The starting design was a helical minibinder of 85 residues, modelled against the type IV pilus assembly protein PilM from Amnibacterium. The structures and binding outcomes here are all in silico predictions, not measurements.

Target sequence: MPNTIVGLDFGHGVIRAAEVSADGKRQPVLHRYHEVQVPLDAIKEGVVTDLDAVVSALTWLWKVGGFGTKKVVAGIGSQQVLIRELILPRMPLSHIRETLPFRVQDLLPLPAEQAVLDFYGIEEVEHEGEAHIRGLLVAATRESVLANTRAIEAAGLKVVDVDLIPFAIVRSHVEQEQSGVNVYLHVGAVSTSVIVADQGVPQFIRMLPTGGADLTAALAERLEIRADRADELKRRHGLIGDADDPESTATATISVDTAKDLVQAVRTTAAFWQNNHPESRVDGVVLSGGGSMLRGLTEAIASATGLPVVISRPAGRFTVGGHVDEASFLAAGAAPAVALGLTIRSAA

Starting binder: MYKRKGPLTRRSPRTLEEILNDSGPARHNAVYRRAFELFMEAYEAGDDERAERIFDFFLDFFQYQNAYSPEQMERLLRRARRRAA

Computed backbone of the complex, before any changes:
């Protein structure tokens, strides 16, 4: 049996698991993918809040999923971290990590015992005449890291790594889409991640409160219809109004309001990048997540920004193995991106 | 530890709440929530230096994470101060 790991994603009302093997010579192999539903109040903002419900769900997921390992990589989401660029004197990354609490103590109010700090090096730069490393400071509360790992270990699983979900999102895209400087717009159920990455290396990460479920809720409320009907209209019409269909026109009008927020986020993020990196430009936009399938969204972003826009296909990073229920996997669309990306090793 | 002799007029809890509410995701962020608790502890204890440092942490990270220009951040801060008054 190949040596495998499972990327484990605590989503909105669902837990997703992807079992992957890699030998370093070939495209990674996806061996198994399964989901399990959980009560909506069991996971809040990607954090376990109902331990018993989640442990039961994980136990069931491993039973029906037939996963060949108990080794998992867990994610930590944008609502659990703050991220900021830092430039530090050049030194080995292990030394940076050892000294990080002292270097940032005046920047962060969290006592060292309440914080988890990490530094992700991006590039060597010259600063004040000397070699430096530009990178991302990531700060989390210890409590938020432990909440999910506690649930995983209570289910008899082993957390072998904890990784940043925005990084996993970028890694889930095919490598052709990682060339150049791109804005990754990952539209999830309850939030949207906006990530600038240069050659696939995350540079700047931002989150918006807008997601596909928020649009569905807005449609249900404003059109006075059930949520399942609102979700159907959202998927059918998106931003594209049919003048001969009042329901289509109403759906498109409401969806355009949501798209304006996403378009503005791309514009402000690109401007922020340009202002801080005058010799670099954003080359394109990579759209992903379940909300990426909103009809007309690609065109709206491209028109408003003047940038090429593509929709990413996370499955393209992987050879799909015979244990994958292809129909279930295709029905999940872009939702597996986080679980898949967590299985891909980041360069350290 | 400093004892505060009077309230932080420009760095009040209400001003900080207005800044956090201006961006929906920020008010739900676990690090901001913990930092807000620590700010309240310092503020209520009259530890002005610690309270100001925590408040400045919010401004720095909030500006970066929202991609605000200096001008945008100034306008937001003026607005937050007016609403807190």
């Amino acid at each position: 049996m190949p040596n495998t790991i499972v990327g484990l994603d605590f989503g909105h009302g669902v837990i997703r698991a992807a079992e992957v093997s890699a030998d370093g010579k070939r495209q990674p192999v996806l061996h198994r993918y399964h989901e399990v539903q959980v009560p909506l109040d069991a996971i809040k903002e990607g954090v376990v809040t109902d331990l018993d419900a989640v442990v039961s769900a994980l136990t069931w997921l491993w039973k029906v999923g037939g996963f060949g390992t108990k080794k998992v990589v867990a994610g930590i989401g944008s609502q659990q971290v703050l991220i900021r660029e830092l430039i530090l004197p050049r030194m080995p990354l292990s030394h940076i990590r050892e000294t990080l609490p002292f270097r940032v103590q005046d920047l962060l109010p969290l006592p060292a015992e309440q914080a988890v700090l990490d530094f992700y090096g991006i590039e060597e730069v010259e600063h004040e005449g000397e070699a430096h490393i530009r990178g991302l400071l990531v700060a989390a509360t210890r409590e938020s890291v432990l909440a999910n790992t506690r649930a995983i270990e209570a289910a008899g699983l082993k957390v072998v790594d904890v990784d940043l979900i925005p990084f996993a999102i970028v890694r889930s895209h095919v490598e052709q889409e990682q060339s150049g400087v791109n804005v990754y717009l990952h539209v999830g159920a309850v939030s949207t991640s906006v990530i600038v990455a240069d050659q696939g290396v995350p540079q700047f990460i931002r989150m918006l409160p807008t997601g596909g479920a928020d649009l569905t809720a807005a449609l249900a409320e404003r059109l006075e219809i059930r949520a399942d009907r609102a979700d159907e209209l959202k998927r059918r019409h998106g931003l594209i109004g049919d003048a001969d269909d009042p329901e289509s026109t109403a759906t498109a009008t409401i969806s355009v309001d949501t798209a304006k927020d996403l378009v503005q986020a791309v514009r402000t993020t690109a401007a922020f990048w340009q202002n801080n990196h005058p010799e670099s430009r954003v080359d394109g936009v990579v759209l992903s997540g379940g909300g990426s399938m909103l009809r007309g969204l690609t065109e709206a972003i491209a028109s408003a920004t003047g940038l090429p826009v593509v929709i990413s296909r996370p499955a393209g990073r992987f050879t799909v193995g015979g244990h994958v229920d292809e129909a279930s996997f295709l029905a999940a669309g872009a939702a597996p991106a986080v679980a898949l990306g967590l299985t891909i090793r980041s360069a350290a | 530890m400093y004892k505060r002799k009077g309230p932080l007029t420009r760095r009040s809890p209400r001003t900080l709440e207005e800044i956090l509410n201006d961006s929906g995701p920020a008010r739900h962020n676990a690090v901001y929530r913990r930092a807000f608790e620590l700010f309240m502890e310092a503020y209520e204890a009259g530890d002005d230096e610690r309270a100001e440092r925590i408040f400045d942490f919010f401004l720095d990270f909030f500006q970066y994470q929202n991609a605000y220009s200096p001008e945008q951040m100034e306008r937001l801060l003026r607005r937050a101060r007016r609403r807190a008054a």

The binder sat mainly on its third and fourth helices. Its V31, Y32, F57, F61 and Q65 gathered around L82, on a target strand, while its L38, I54 and F57 covered the target's L108–L110 loop. Binder N29 and A30 hydrogen-bonded to the target backbone around S78–V81, and binder Y64 lay across target I83–E85. Each design was compared with the template, the best sequence up to that point.

With A30P in place, the binder appeared in the prediction to underperform the template by a wide margin. In helix 3, A30 had made a backbone hydrogen bond with target Q79 and touched target Q80. Proline has no amide hydrogen and restricts the backbone, which may have mattered in this sequence, but the model gave no reliable pose to check.

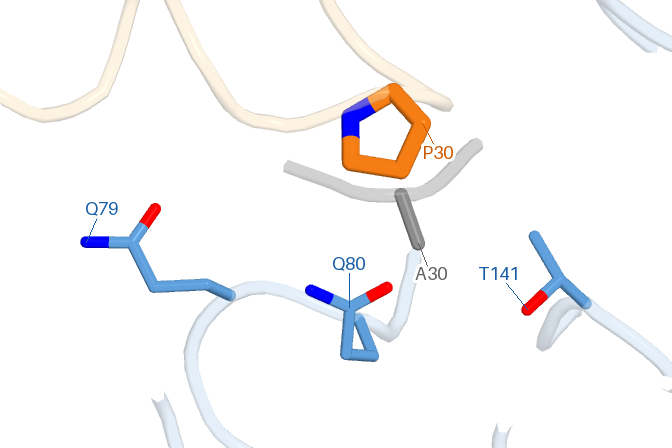
A30P beside target Q79, Q80 and T141, with the old side chain gray, the new one orange and target residues blue. Dashes in these pictures mark polar contacts in a single prediction; the description keeps to bonds found in a majority of the models.

R11A+R14E+Q65P on the target: probable impairment, as modelled. Binder positions 11 and 14 had no lasting target contact before or after. The binder adopted a different pose, with P65 against target L208 where Q65 had met target L82. A proline disturbing helix 4 was a plausible cause, though not an isolated one.

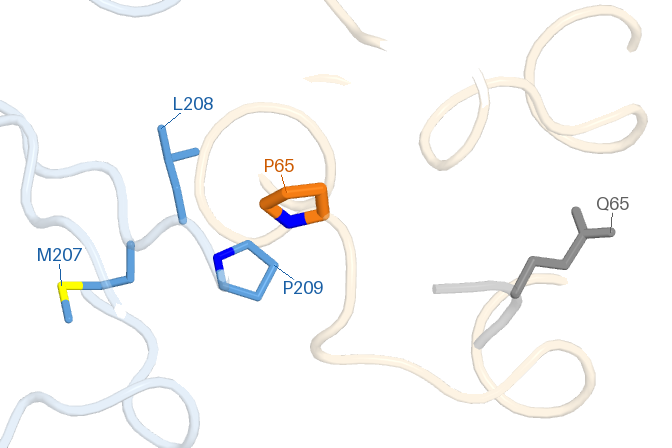
Q65P near target M207, L208 and P209, with the old binder laid onto the new pose.

It seemed that L38D left predicted affinity much lower. L38, in helix 3, had rested on target L110, whereas aspartate only grazed target P109–P111. Binder I54 and F61 also lost their contacts with that loop, although A35 and F57 gained others. A short, charged side chain was probably a poor cover for so nonpolar a patch.

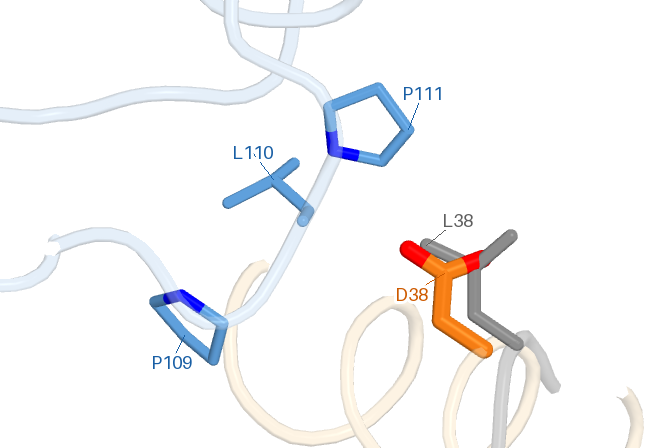
L38D beside target P109, L110 and P111.

Once F57R was in the sequence, computed affinity was higher. The phenylalanine in helix 4 had lain against target L82, L108 and P109. Arginine gave up L82 but stretched along target D106–P109 and hydrogen-bonded to the backbone of D106 and L108. Its long stem apparently preserved nonpolar contact while its tip satisfied backbone carbonyls. Binder V31 also reached target L110 and T141. This design became the template.

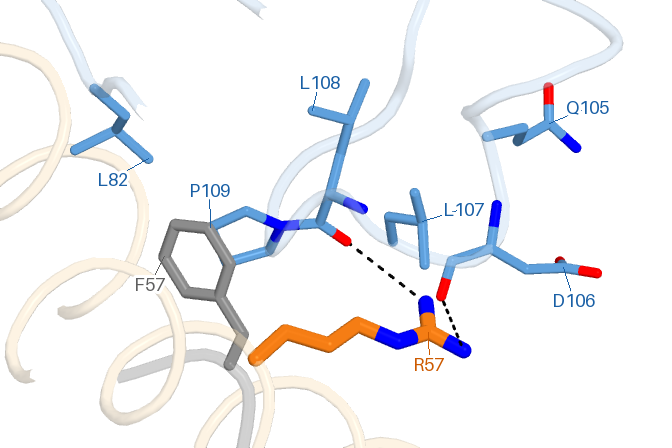
F57R with target L82 and the stretch from Q105 to P109.

Change: S23D+P25S+F61L. Predicted hold on the target: much looser. No dependable pose emerged. Binder S23 and P25 had only skimmed the target, but F61 had bridged its L82–R84 strand and its L108 and P109. Losing that broad ring was the likeliest cause, though the edits were not separated.

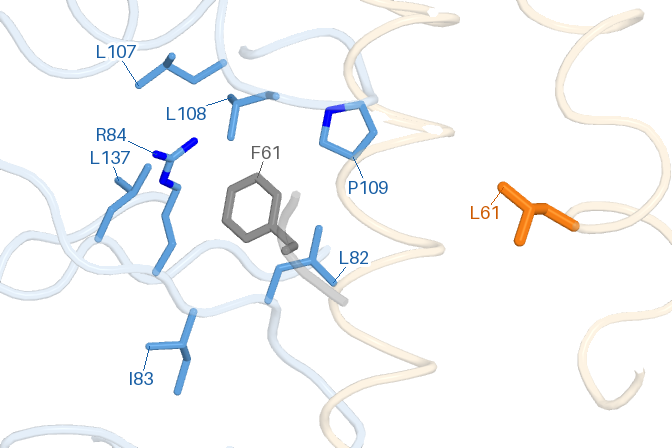
F61L laid onto the template's pose, among target L82–R84, L107–P109 and L137.

The modelled effect of N29Q+Y64F+Q65N on binding was strongly negative. In the template, N29 had hydrogen-bonded to the backbone of target S78 and V81, Y64 to that of target Q203, and Q65 to that of target V81. These chemically mild edits altered the reach of the amides and removed the hydroxyl, putting those bonds at risk. The model could not place the binder with confidence.

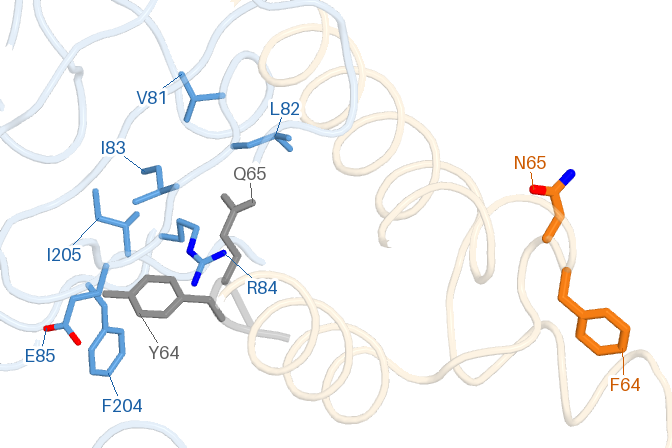
Y64F and Q65N laid onto the template's pose, near target V81–E85, F204 and I205.

With Q65I in place, the binder appeared to fall far short of the template in predicted binding, and its pose was uncertain. Besides bonding to target V81, the glutamine had lain against target L82 and I83. Isoleucine offered nonpolar surface but no side-chain hydrogen bond, suggesting that this position needed its polar tip.

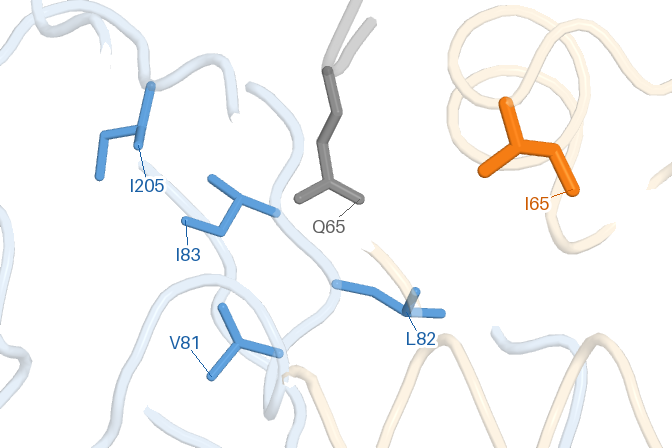
Q65I laid onto the template's pose, beside target V81, L82, I83 and I205.

H28Y+N29R+F61V on the target: probable severe impairment in the model, with no settled pose. Binder H28 had touched target E45, N29 had bonded to the target backbone, and F61 had spanned strand and loop. Arginine may have been too long for the site at 29, or valine too small at 61, but the blame could not be divided.

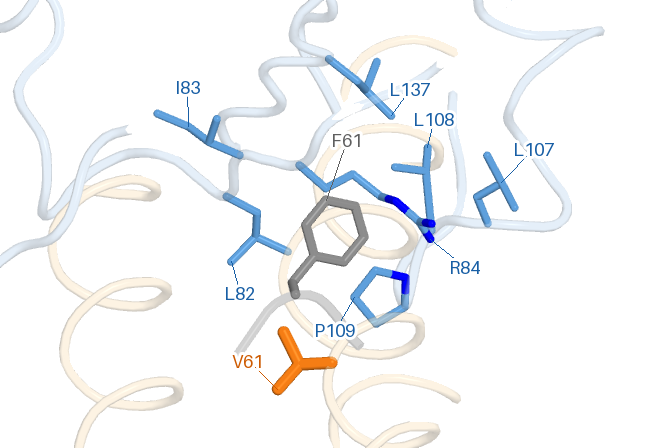
F61V laid onto the template's pose, among target L82–R84, L107–P109 and L137.

It seemed that P25S+A30P+A67G left predicted affinity higher. S25 settled against target M207, which P25 had only brushed. P30 gave up the backbone bond to target Q79 and nestled against target Q80 and S144, while G67 largely withdrew from target F204 and F272. Binder N29 traded its bond to target S78 for one to Q79, and binder F61 reached target L137.

A30P alone had fared very badly in the starting design, so its effect evidently depended on the surrounding sequence, which now included R57, S25 and G67. No single edit could be credited, and all three were carried forward in the new template.

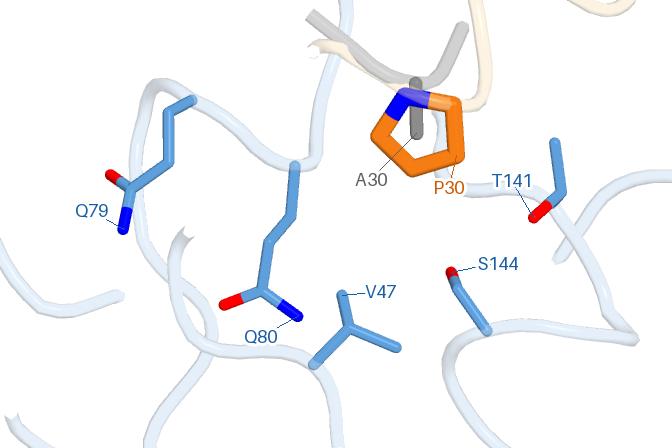
A30P with target V47, Q79, Q80, T141 and S144.

Once N29E+P30E+R34S was in the sequence, computed affinity was far lower and no pose could be trusted. The edits removed the binder amide that bonded to target Q79 and V81, the proline against target Q80 and S144, and the arginine bonded to target Q114. Glutamate cannot normally donate a hydrogen bond to a backbone carbonyl, which may have contributed at position 29.

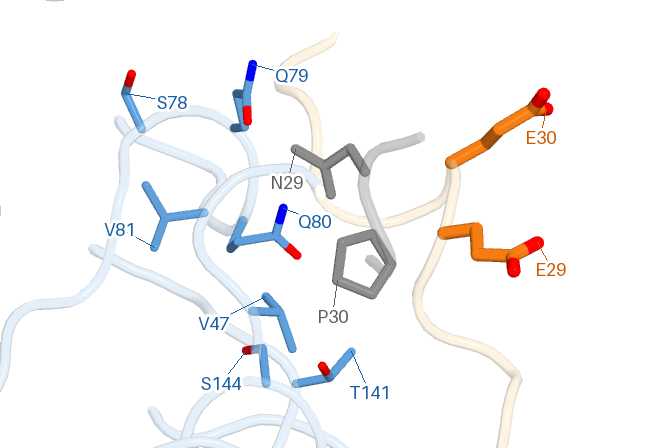
N29E and P30E near target S78–V81, T141 and S144.

Change: Y32F+R53E+Q72D. Predicted hold on the target: neither tighter nor looser. F32 leaned on target L82 as Y32 had, so the hydroxyl looked dispensable. Binder positions 53 and 72 made no persistent target contact in either form. Binder Q65 gained a bond to the backbone of target I83 without evident benefit, and the template was kept.

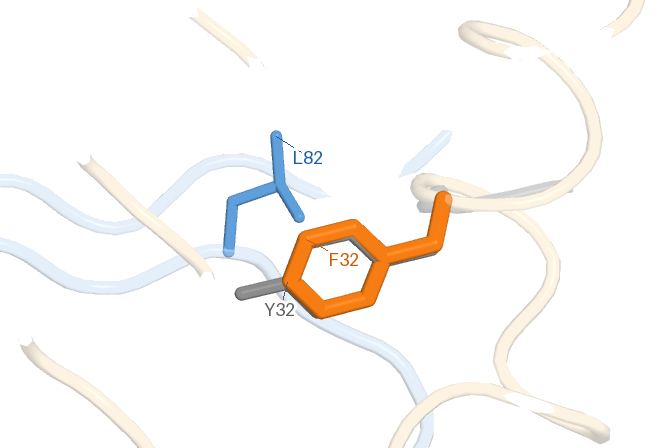
Y32F beside target L82.

The modelled effect of S25A+R34F+N66D on binding was negative. A25 kept the contact with target M207, and binder position 66 remained marginal near target R206. F34 lay against target L110, Q114 and T141 but lost the arginine's hydrogen bond to Q114. The added nonpolar contact perhaps failed to repay that bond, although the other edits could have contributed.

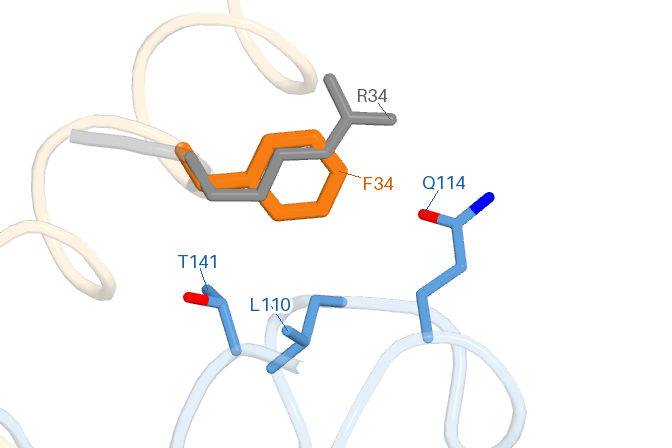
R34F beside target L110, Q114 and T141.

With P30R+D60N+G67S in place, the binder appeared in the model to do far worse than the template, and found no convincing pose. Binder D60 and G67 had made only glancing contact with the target. A long arginine may not have fitted where P30 met target Q80 and S144, and neutralizing D60 would have reduced any attraction to target R84. Neither explanation was isolated.

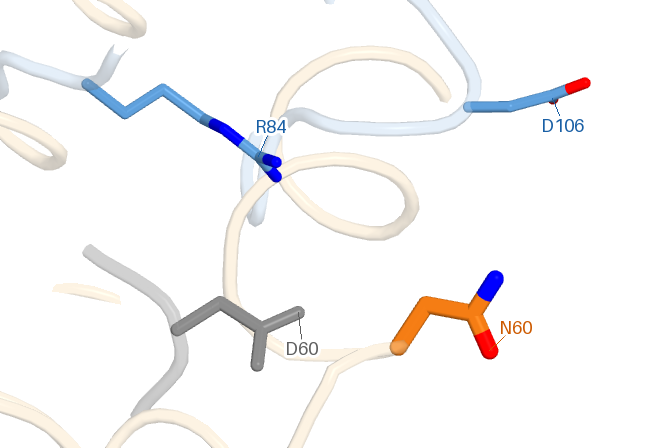
D60N laid onto the template's pose, near target R84 and D106.

L38E+R57L+Q65F on the target: probable heavy impairment, by prediction. The binder's placement was unresolved. The edits put a charge where L38 had covered target L110 and removed the side chains that bonded to the backbone of target D106, L108 and V81. Any of these could have been costly.

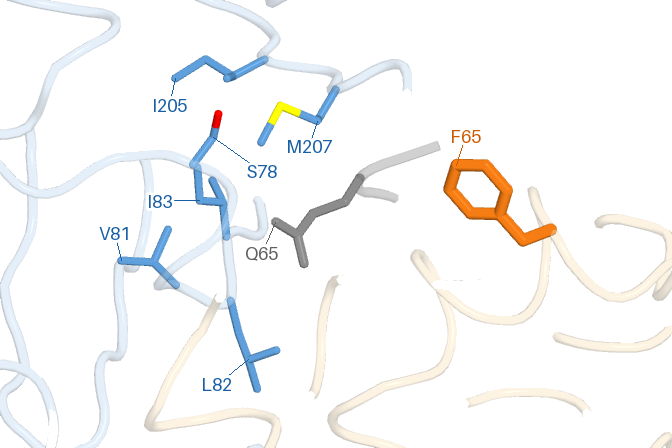
Q65F laid onto the template's pose, near target S78, V81–I83, I205 and M207.

It seemed that Q65F alone left predicted affinity lower. The ring met target M207, abandoning the glutamine's bond to target V81 and its contact with L82 and I83. A salt bridge between binder D60 and target R84 appeared but did not make up the difference. As with isoleucine, nonpolar bulk seemed no substitute for the amide.

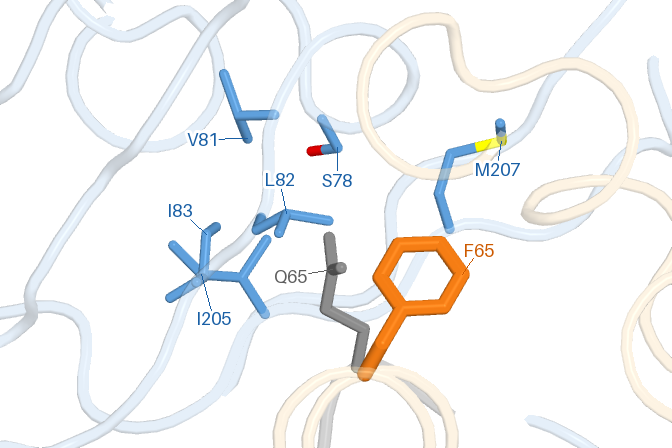
Q65F with target S78, V81–I83, I205 and M207.

Once F61E+Y64V+G67F was in the sequence, computed affinity was much lower, with no credible pose. Glutamate replaced the binder ring lying among target L82, I83, L108, P109 and L137. Valine replaced the one that covered target I83–E85 and bonded to the backbone of Q203. Losing both aromatics probably dominated, although new bulk at binder position 67 could also have interfered.

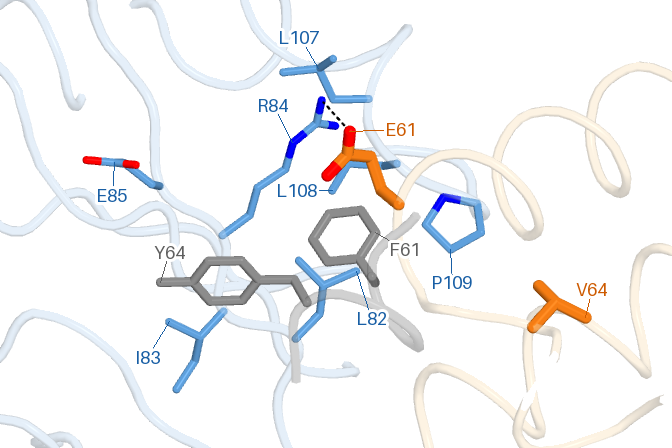
F61E and Y64V near target L82–E85 and L107–P109.

Change: N29Q. Predicted hold on the target: much looser. Q29 still touched target Q79 but lost the backbone bonds to Q79 and V81. The pose shifted, taking binder S25 off target M207 and binder V31 off target L110 and A140. One extra methylene apparently put the amide out of register.

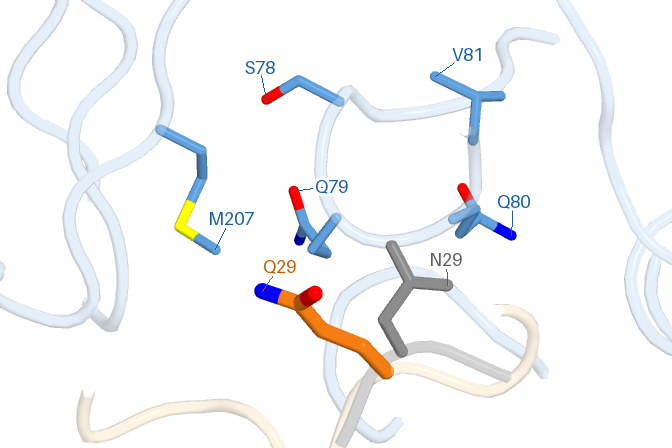
N29Q beside target S78–V81 and M207.

The best design overall was the starting sequence with P25S+A30P+F57R+A67G. It was predicted to bind far better than the start, with a confidently modelled interface.

Final binder: MYKRKGPLTRRSPRTLEEILNDSGSARHNPVYRRAFELFMEAYEAGDDERAERIFDRFLDFFQYQNGYSPEQMERLLRRARRRAA

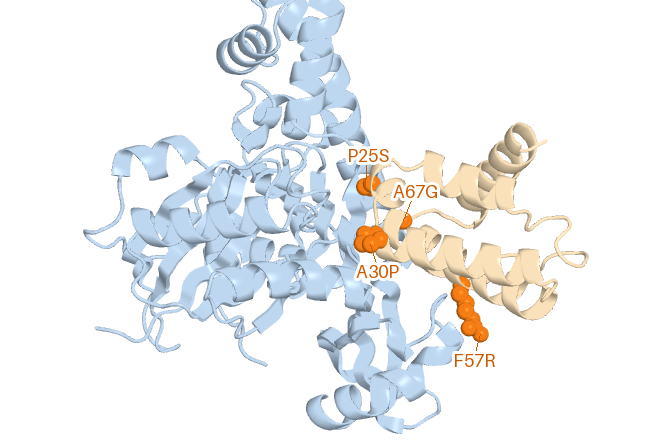
The final complex, with the target pale blue, the binder pale orange and the side chains that differ from the start as orange spheres.

The predictions favored a binder that covered the target's nonpolar patch around L82, P109 and L110 while hydrogen-bonding to the exposed backbone beside it. Single edits gave the clearest evidence. They supported asparagine at binder position 29 for target Q79 and V81, glutamine at 65 for target V81, arginine at 57 for target D106 and L108, and leucine at 38 over target L110.

Combined edits suggested, less firmly, keeping the binder's aromatic F61 and Y64 along the target strand and its R34 bonded to target Q114. Either tyrosine or phenylalanine served at binder position 32. V31 sat centrally in the interface but was never varied. Proline at 30 was favored only in the company of S25, R57 and G67. The predictions argued against a longer side chain at 29, an acidic one at 38, smaller ones at 61, and nonpolar replacements for the binder's hydrogen-bonding residues at 57 and 65.